Client: The target is a bacterial luciferase domain-containing protein: MSVSGANEKIQKILREWSGLTTGTHRFGGIAFNFGKREIGHTHGNSLVDIPFPMKIRNEVIGKGEAVEHHVLPESGWVSVHLEKEKDIDNTINLLRRSYELAVIQKKKSAV

The starting design is a 77-residue minibinder: QSLFDKMAKLFDPEKSLEELNIILAMMAQFAEKLDPKNKRANKAIDKFGEKMKKAKTPKEAAKVGRELARALKEILQ

Folding the sequences together gives this model.
């Protein structure tokens, strides 16, 4: 299941975020990066994977905002399945959380 | 039990072609993060990715996924 145009829509919104870069992944995905830190990546229009510290991963899954990663189910990675238009907004909110953690970490490392 | 042994079990022919393709992509991306300059691993990922594009049934796709998992286990572990 997927949401038509979701990948492009997500890219358009995220490209406005300062310091965010994109790359392609094998098999047609788009990766979003802040420096060397990955913010998340898409699998077509069907799914977005987002990495978090374990505490935030547990919170997000416990709130029903995402599910465990298929391949790394016990890791900080979560998956958002894109089934409805509203899932795009939820995904962008979670990607924003990941991005803000990366921004905070870079500021601390620069000191 | 190796993490790639656990991943091989995810390639279940009861799953859809779409899901099996996503799981392959997830496994390949994990392998790339482990050792991004590993030429043998990258070559295996490319080879089995092409085979996955040609898989017409979930049974064929699941077999391709399990074969890549075994190859990555040998190369990276």
């Amino acid at each position: 299941m997927s949401v038509s145009g979701a990948n492009e829509k997500i890219q358009k919104i995220l490209r406005e975020w300062s310091g965010l870069t994109t790359g392609t992944h094998r098999f047609g995905g788009i990766a979003f990066n802040f420096g060397k830190r990955e913010i998340g990546h898409t699998h077509g229009n069907s799914l977005v994977d987002i990495p978090f510290p374990m505490k935030i991963r547990n919170e997000v899954i416990g709130k029903g905002e995402a599910v465990e990663h298929h391949v790394l189910p016990e890791s900080g990675w979560v998956s958002v399945h894109l089934e409805k238009e509203k899932d795009i907004d939820n995904t962008i909110n979670l990607l924003r959380r990941s991005y803000e953690l990366a921004v905070i970490q870079k500021k601390k490392s620069a000191v | 039990q190796s993490l790639f042994d656990k991943m091989a079990k995810l390639f279940d022919p009861e799953k859809s072609l779409e899901e099996l393709n996503i799981i392959l992509a997830m496994m390949a991306q994990f392998a790339e993060k482990l050792d991004p300059k590993n030429k043998r691993a990258n070559k295996a990922i490319d080879k089995f990715g092409e085979k996955m594009k040609k898989a017409k049934t979930p049974k064929e796709a699941a077999k391709v996924g399990r074969e890549l998992a075994r190859a990555l286990k040998e190369i990276l572990q």

Where do they meet?

Consultant: The target offers a histidine-rich surface. Its strands carry His25, Glu38, His41, His43, Ser46, Leu47, Asp49 and Trp77, while loops supply Arg26, Phe27, His69, His70, Val71 and Leu72. The binder lays helix 2 across this site, with helix 1 beside target Val71 and helix 3 beside target Arg26 and Phe27. All the structures and binding effects we discuss are computed, not measured.

Client: Take the starting design as the parent, the best so far. The first candidate has Phe30→Ile in helix 2 and Asn42→Met in helix 3. Phe30 rests on target Leu72, and Asn42 hydrogen-bonds to target Arg26. What happens?

Consultant: The predicted effect is strongly negative, and no reliable binding pose emerges. Losing either the aromatic ring or the hydrogen-bonding amide could be responsible.

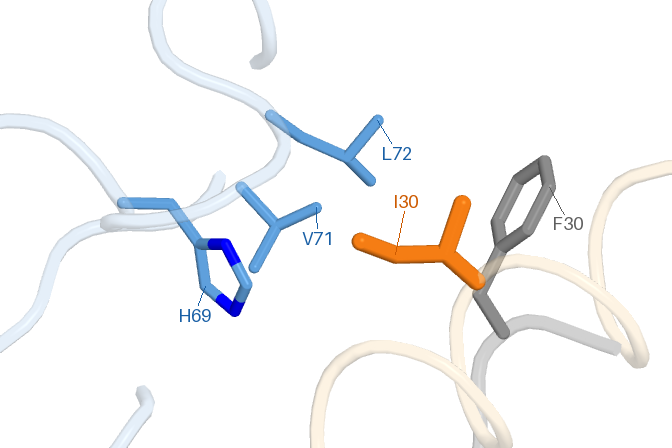
Phe30→Ile near target His69, Val71 and Leu72, with the old side chain gray, the new one orange and target residues blue. These views use one predicted model apiece and draw its polar contacts as dashes; the discussion ignores those that don't recur across predictions.

Client: What about Leu20→Ile with Met26→Tyr, both in helix 2? Leu20 has no consistent target contact, while Met26 nestles against target Leu47, His69, His70 and Val71.

Consultant: This is predicted to destabilize the complex. Tyrosine keeps methionine's neighbors, but binder Leu10 leaves target Val71, and binder Gln29 trades its hydrogen bond to target His41 for one to His69. The rigid ring may shift the helices.

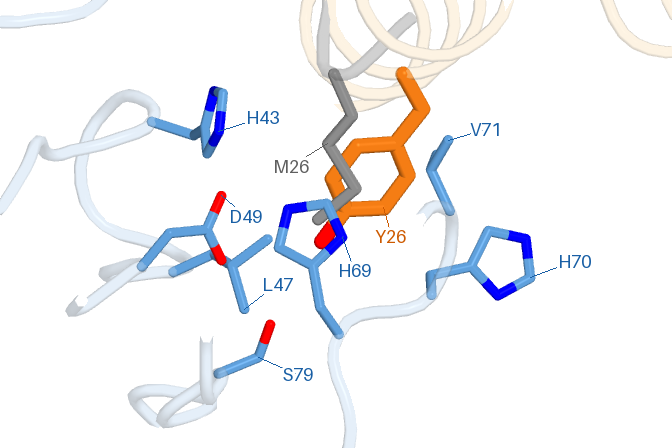
Met26→Tyr among target Leu47, His69, His70 and Val71.

Client: Binder Ile22 lies against target His43, and Gly49 in helix 3 grazes target Phe27. How do Ile22→Tyr and Gly49→Arg fare?

Consultant: They have a large negative predicted effect. The binder cannot be placed with confidence; both mutations add bulk, so crowding is plausible.

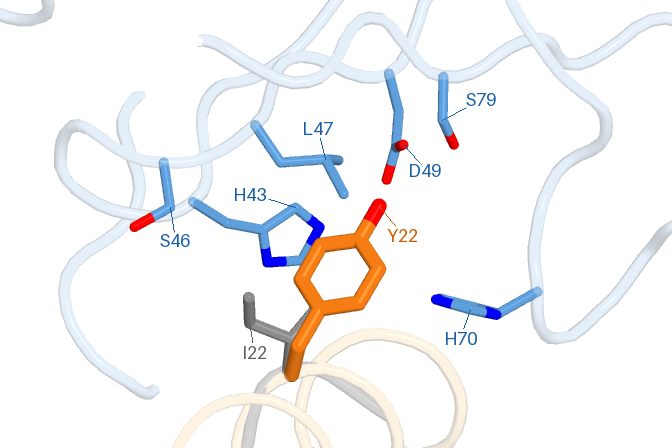
Ile22→Tyr laid onto the parent's pose, near target His43, Ser46, Leu47 and His70.

Client: And Glu32→Trp with Lys33→Met in helix 2? Glu32 forms a salt bridge with target Arg26; Lys33 forms one with target Glu38 and touches Trp77.

Consultant: The pair is predicted to destabilize the complex greatly, leaving its arrangement uncertain. Neutral side chains cannot replace those charge pairs, which probably matters here.

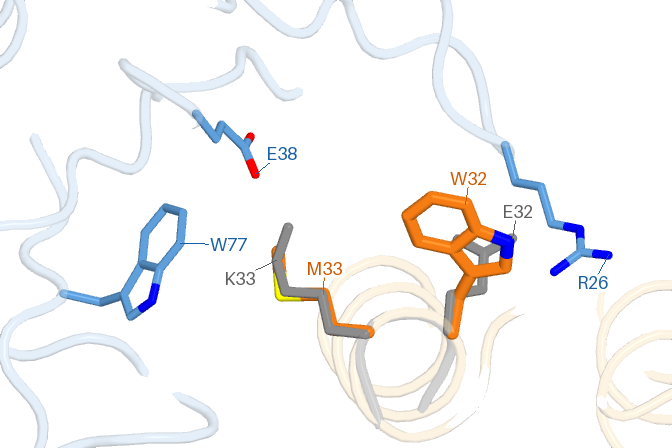
Glu32→Trp and Lys33→Met overlaid on the parent's pose, with target Arg26, Glu38 and Trp77.

Client: Suppose we combine Met7→Lys and Asn42→His. Met7, in helix 1, touches target Val71, and Asn42 bonds to target Arg26.

Consultant: The prediction is sharply negative, with no dependable pose. A charged lysine may suit the hydrophobic valine poorly, though the histidine could also contribute.

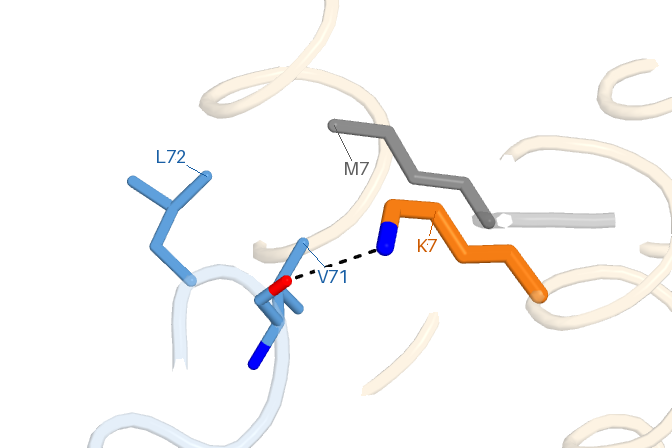
Met7→Lys beside target Val71 and Leu72.

Client: What of Phe30→Tyr and Asp46→Glu? Phe30 meets target Leu72, while Asp46 in helix 3 pairs with target Arg26.

Consultant: Although conservative, they are predicted to destabilize the complex severely, and no clear binding mode remains. The added hydroxyl may be costly to bury, or the longer acid may misplace its charge.

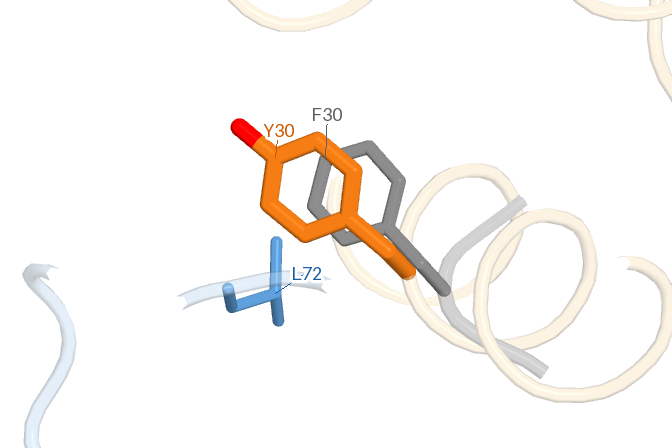
Phe30→Tyr next to target Leu72.

Client: Another candidate has Leu24→Phe and Lys33→Glu. Leu24 leans on target Phe27, and Lys33 reaches target Glu38 and Trp77.

Consultant: Its predicted effect is strongly negative. The structure is too uncertain to read, but reversing the charge would put an acid opposite target Glu38, where repulsion is likely.

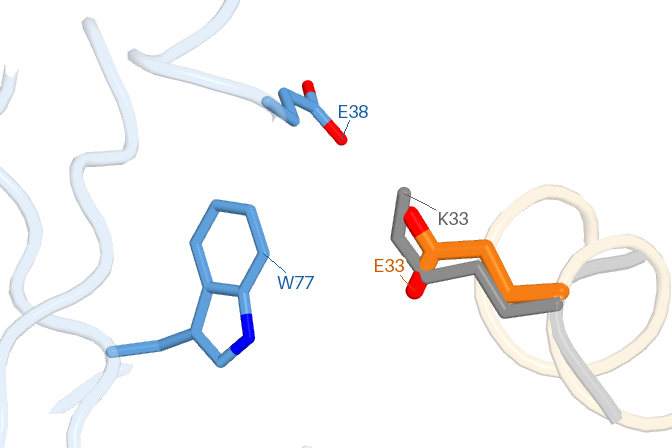
Lys33→Glu laid onto the parent's pose, near target Glu38 and Trp77.

Client: How about Ile22→Val and Met27→Leu? Ile22 contacts target His43, and Met27 only brushes target Val71.

Consultant: A large destabilization is predicted, without a trustworthy pose. The parent's contacts do not explain why such modest mutations cost so much.

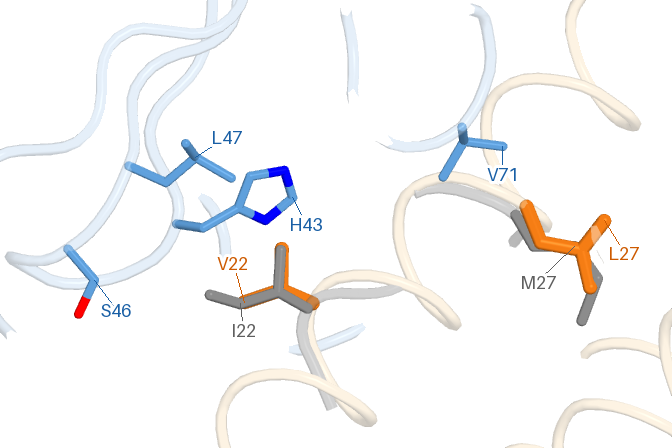
Ile22→Val and Met27→Leu with target His43, Ser46, Leu47 and Val71.

Client: Binder Ile23 sits against target His70, and binder Asn42 bonds to target Arg26. What do Ile23→Phe and Asn42→Asp do?

Consultant: The predicted effect is negative, and the binder's placement is unresolved. Aspartate could in principle pair with arginine, so the larger ring may be the trouble, but their effects cannot be separated.

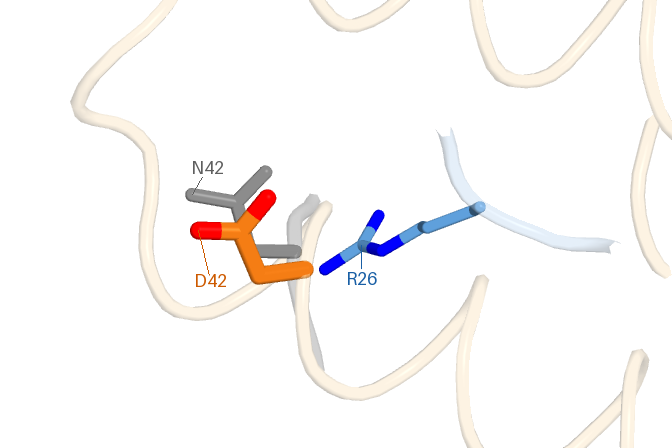
Asn42→Asp beside target Arg26.

Client: And Ile23→Phe with Leu10→Phe? Ile23 meets target His70, and Leu10 in helix 1 meets target Val71.

Consultant: That combination is predicted to destabilize the complex greatly. No convincing pose appears; perhaps there is too little room for both rings against the same target loop.

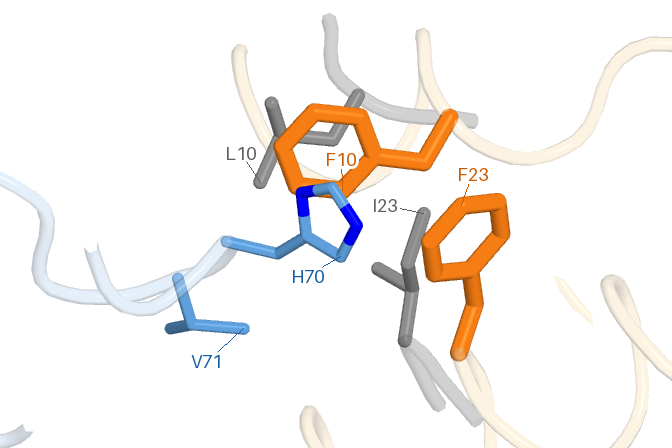
Leu10→Phe and Ile23→Phe near target His70 and Val71.

Client: Consider Ile22→Met and Ala28→Ile, both in helix 2. Ile22 touches target His43, and Ala28 touches target Phe27.

Consultant: Here the predicted effect is heavily negative, with no settled geometry. A branched isoleucine might not fit where alanine does, or methionine might sit poorly by the histidine.

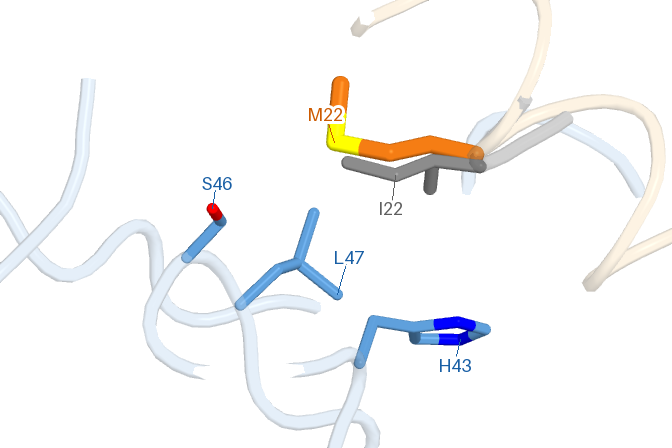
Ile22→Met overlaid on the parent's pose, with target His43, Ser46 and Leu47.

Client: What about Met26→Asp and Gln29→Phe? Met26 contacts target Leu47, His69, His70 and Val71, while Gln29 hydrogen-bonds to target His25 and His41.

Consultant: They are predicted to stabilize the complex greatly, and this candidate becomes the parent. Asp26 hydrogen-bonds to target His25, His41, His43, His69 and His70. Phe29 lies against target His25, His41 and Trp77, and binder Phe30 now also reaches target His69 and Trp77.

Histidines can donate hydrogen bonds to a carboxylate, so aspartate probably satisfies polar groups that methionine merely covers. The gain comes despite the like charge of nearby target Asp49 and the loss of binder Lys33's salt bridge. Since the mutations arrive together, neither earns sole credit.

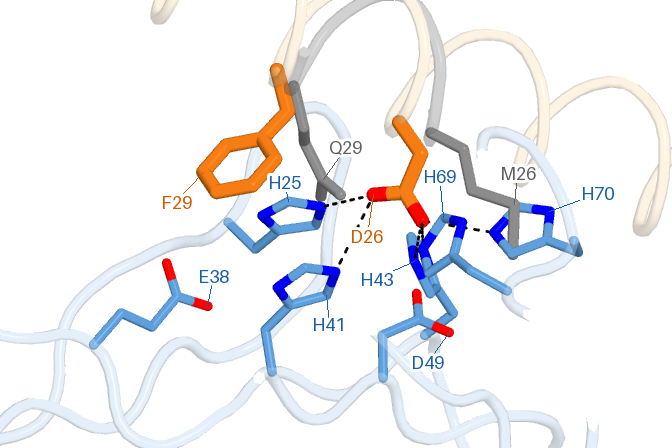
Met26→Asp and Gln29→Phe among target His25, His41, His43, Asp49, His69 and His70.

Client: On that parent, what follows from Leu24→Asn and Asp26→Gln? Leu24 touches target Phe27, and Asp26 bonds to the target's histidine cluster.

Consultant: The predicted effect is about neutral, so the parent stays. Asn24 only skims target Phe27, while Gln26 hydrogen-bonds to target Asp49 and His70. Replacing repulsion from that aspartate with a hydrogen bond may offset the lost histidine bonds.

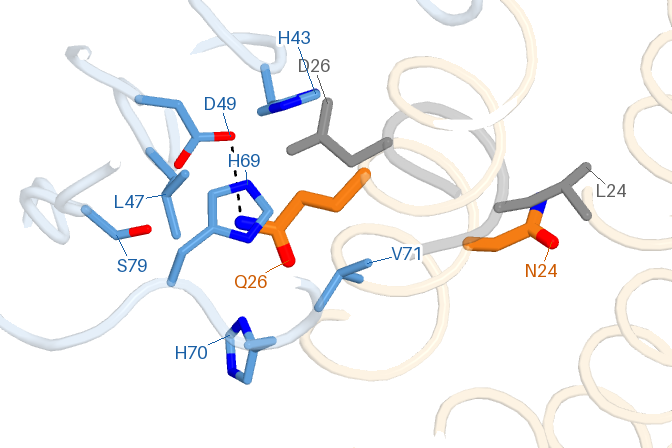
Asp26→Gln and Leu24→Asn with target His43, Asp49, His69, His70 and Val71.

Client: And Lys6→Arg with Glu32→Tyr? Lys6, in helix 1, has no lasting target contact, and Glu32 pairs with target Arg26.

Consultant: The prediction is strongly negative. Arg6 finds no steady partner, Tyr32 just grazes target His25, and binder Asp26 loses its bond to that histidine. The missing salt bridge is a likely cause, consistent with the earlier candidate carrying Glu32→Trp.

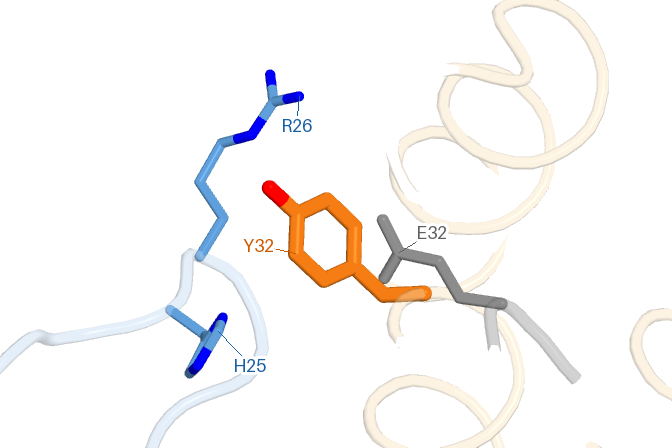
Glu32→Tyr near target His25 and Arg26.

Client: How do Leu24→Phe and Phe30→Glu fare? Leu24 rests on target Phe27, and Phe30 on target His69, Leu72 and Trp77.

Consultant: They are predicted to destabilize the complex. Phe24 still meets target Phe27, but Glu30 retains only target Leu72. A carboxylate is probably a poor substitute for a ring in this largely nonpolar spot.

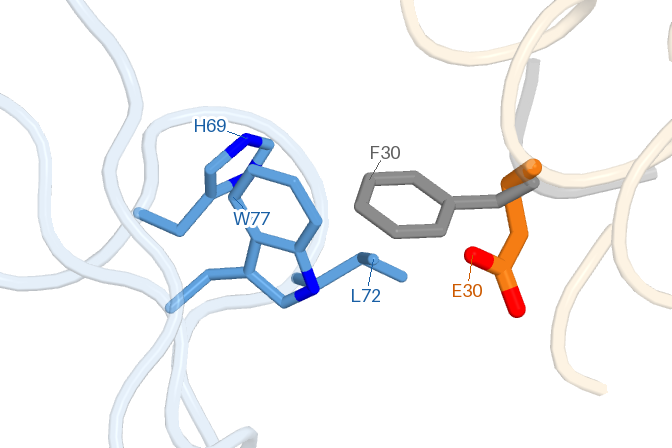
Phe30→Glu beside target His69, Leu72 and Trp77.

Client: Starting from those same contacts, what about Leu24→Gln and Phe30→Thr?

Consultant: The predicted effect is negative too. Gln24 loses steady contact with the target, Thr30 reaches only target Leu72, and binder Asp26 gives up its bonds to target His25 and His69. Reduced hydrophobic packing may loosen the helix.

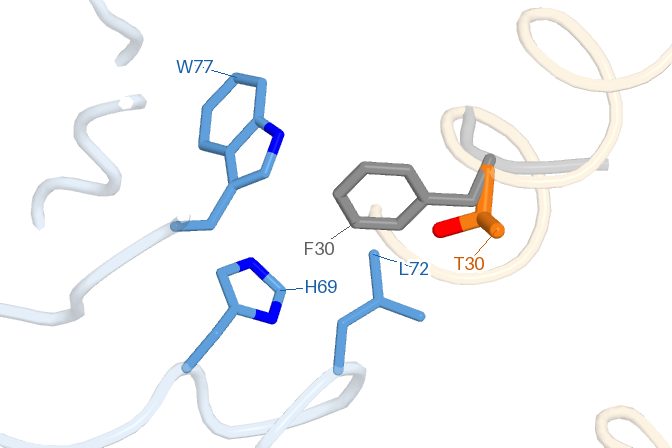
Phe30→Thr with target His69, Leu72 and Trp77.

Client: Then Leu3→Ile with Phe30→Met? Leu3, in helix 1, lightly touches target Leu72, which Phe30 contacts along with target His69 and Trp77.

Consultant: This candidate is predicted to destabilize the complex severely. Both new side chains settle on target Leu72, but Met30 misses the ring's other partners. Hydrophobicity alone seems insufficient there, although the contacts do not explain the size of the loss.

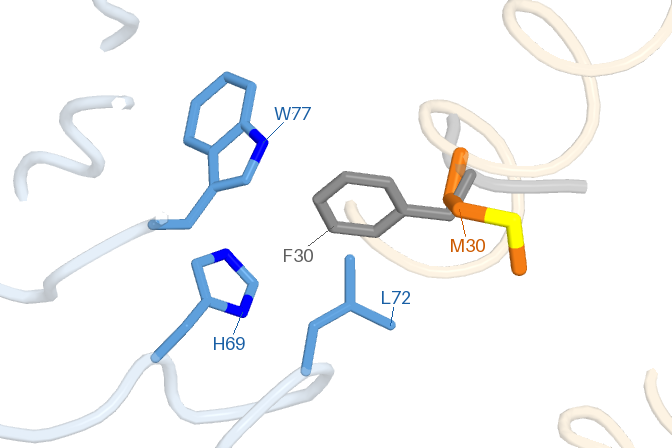
Phe30→Met near target His69, Leu72 and Trp77.

Client: What about Leu24→Tyr and Ile45→Gln? Leu24 touches target Phe27, and Ile45 in helix 3 lies against target Arg26 and Phe27.

Consultant: A negative effect is predicted. Both positions keep their partners, and Gln45 even adds a hydrogen bond to target Arg26, so the contacts offer no clear explanation.

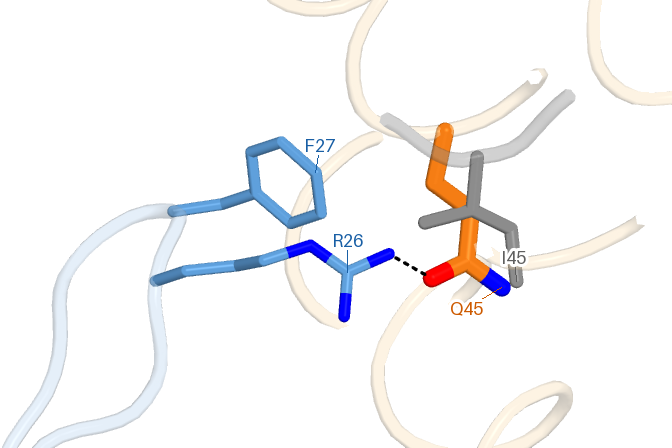
Ile45→Gln beside target Arg26 and Phe27.

Client: And Ile22→Ser with Phe29→Gln? Ile22 sits against target His43, and Phe29 against target His25, His41 and Trp77.

Consultant: The predicted effect is positive, and both mutations carry forward. Ser22 still touches target His43, while the restored Gln29 contacts target His25 and hydrogen-bonds to target Glu38. Binder Asn21 gains contact with target Phe27, although binder Phe30 leaves target His69 and Trp77. Polar side chains may suit the rim of the histidine cluster, and the smaller serine may let the helix resettle.

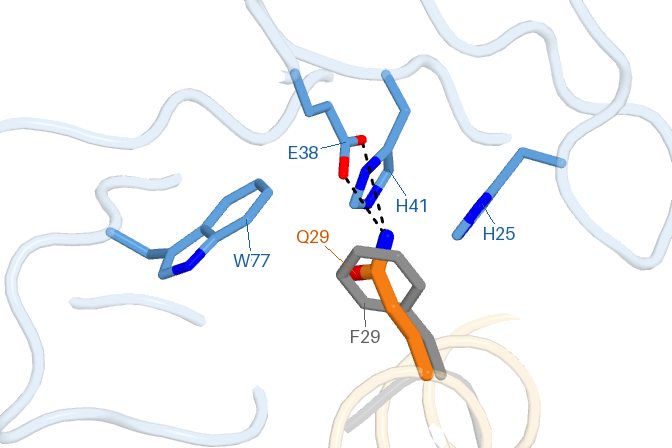
Phe29→Gln among target His25, Glu38, His41 and Trp77.

Client: Which design is best overall?

Consultant: That last candidate: QSLFDKMAKLFDPEKSLEELNSILADMAQFAEKLDPKNKRANKAIDKFGEKMKKAKTPKEAAKVGRELARALKEILQ

It differs from the start only by Ile22→Ser and Met26→Asp, so phenylalanine at position 29 is not required. Its predicted binding is far better than the starting design's, and its interface is modelled with confidence.

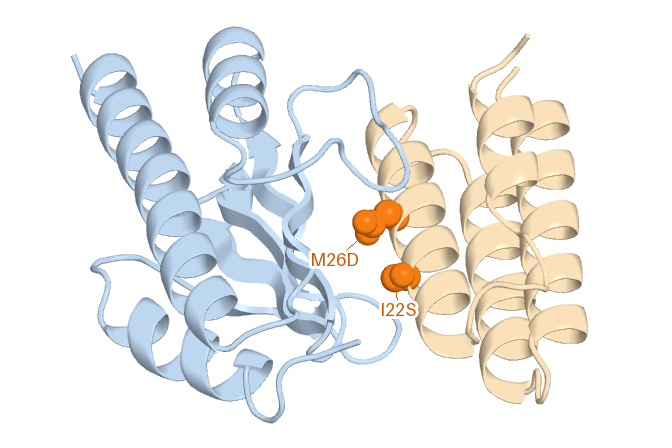
The final complex, with the target pale blue, the binder pale orange and side chains that differ from the start as orange spheres.

Client: So what does this target want from a binder?

Consultant: The predictions favor a polar center on helix 2. Binder position 26 suits a hydrogen-bonding side chain facing the target's histidines: aspartate, or possibly glutamine, which holds level alongside Leu24→Asn. With Asp26 present, they favor a small serine at 22 together with glutamine at 29.

Around that center, they favor hydrophobic contacts: binder Met7, Leu10 and Ile23 on target Val71, an aromatic Phe30 on target Leu72, and binder Leu24 and Ala25 on target Phe27. Complementary charges complete the interface, with binder Glu32 facing target Arg26 and binder Lys33 facing target Glu38.

Because the mutations come in pairs, individual preferences remain inferences. Still, the predictions argue against replacing binder Phe30, removing or reversing those charges, and adding bulk at binder positions 22, 23 or 26.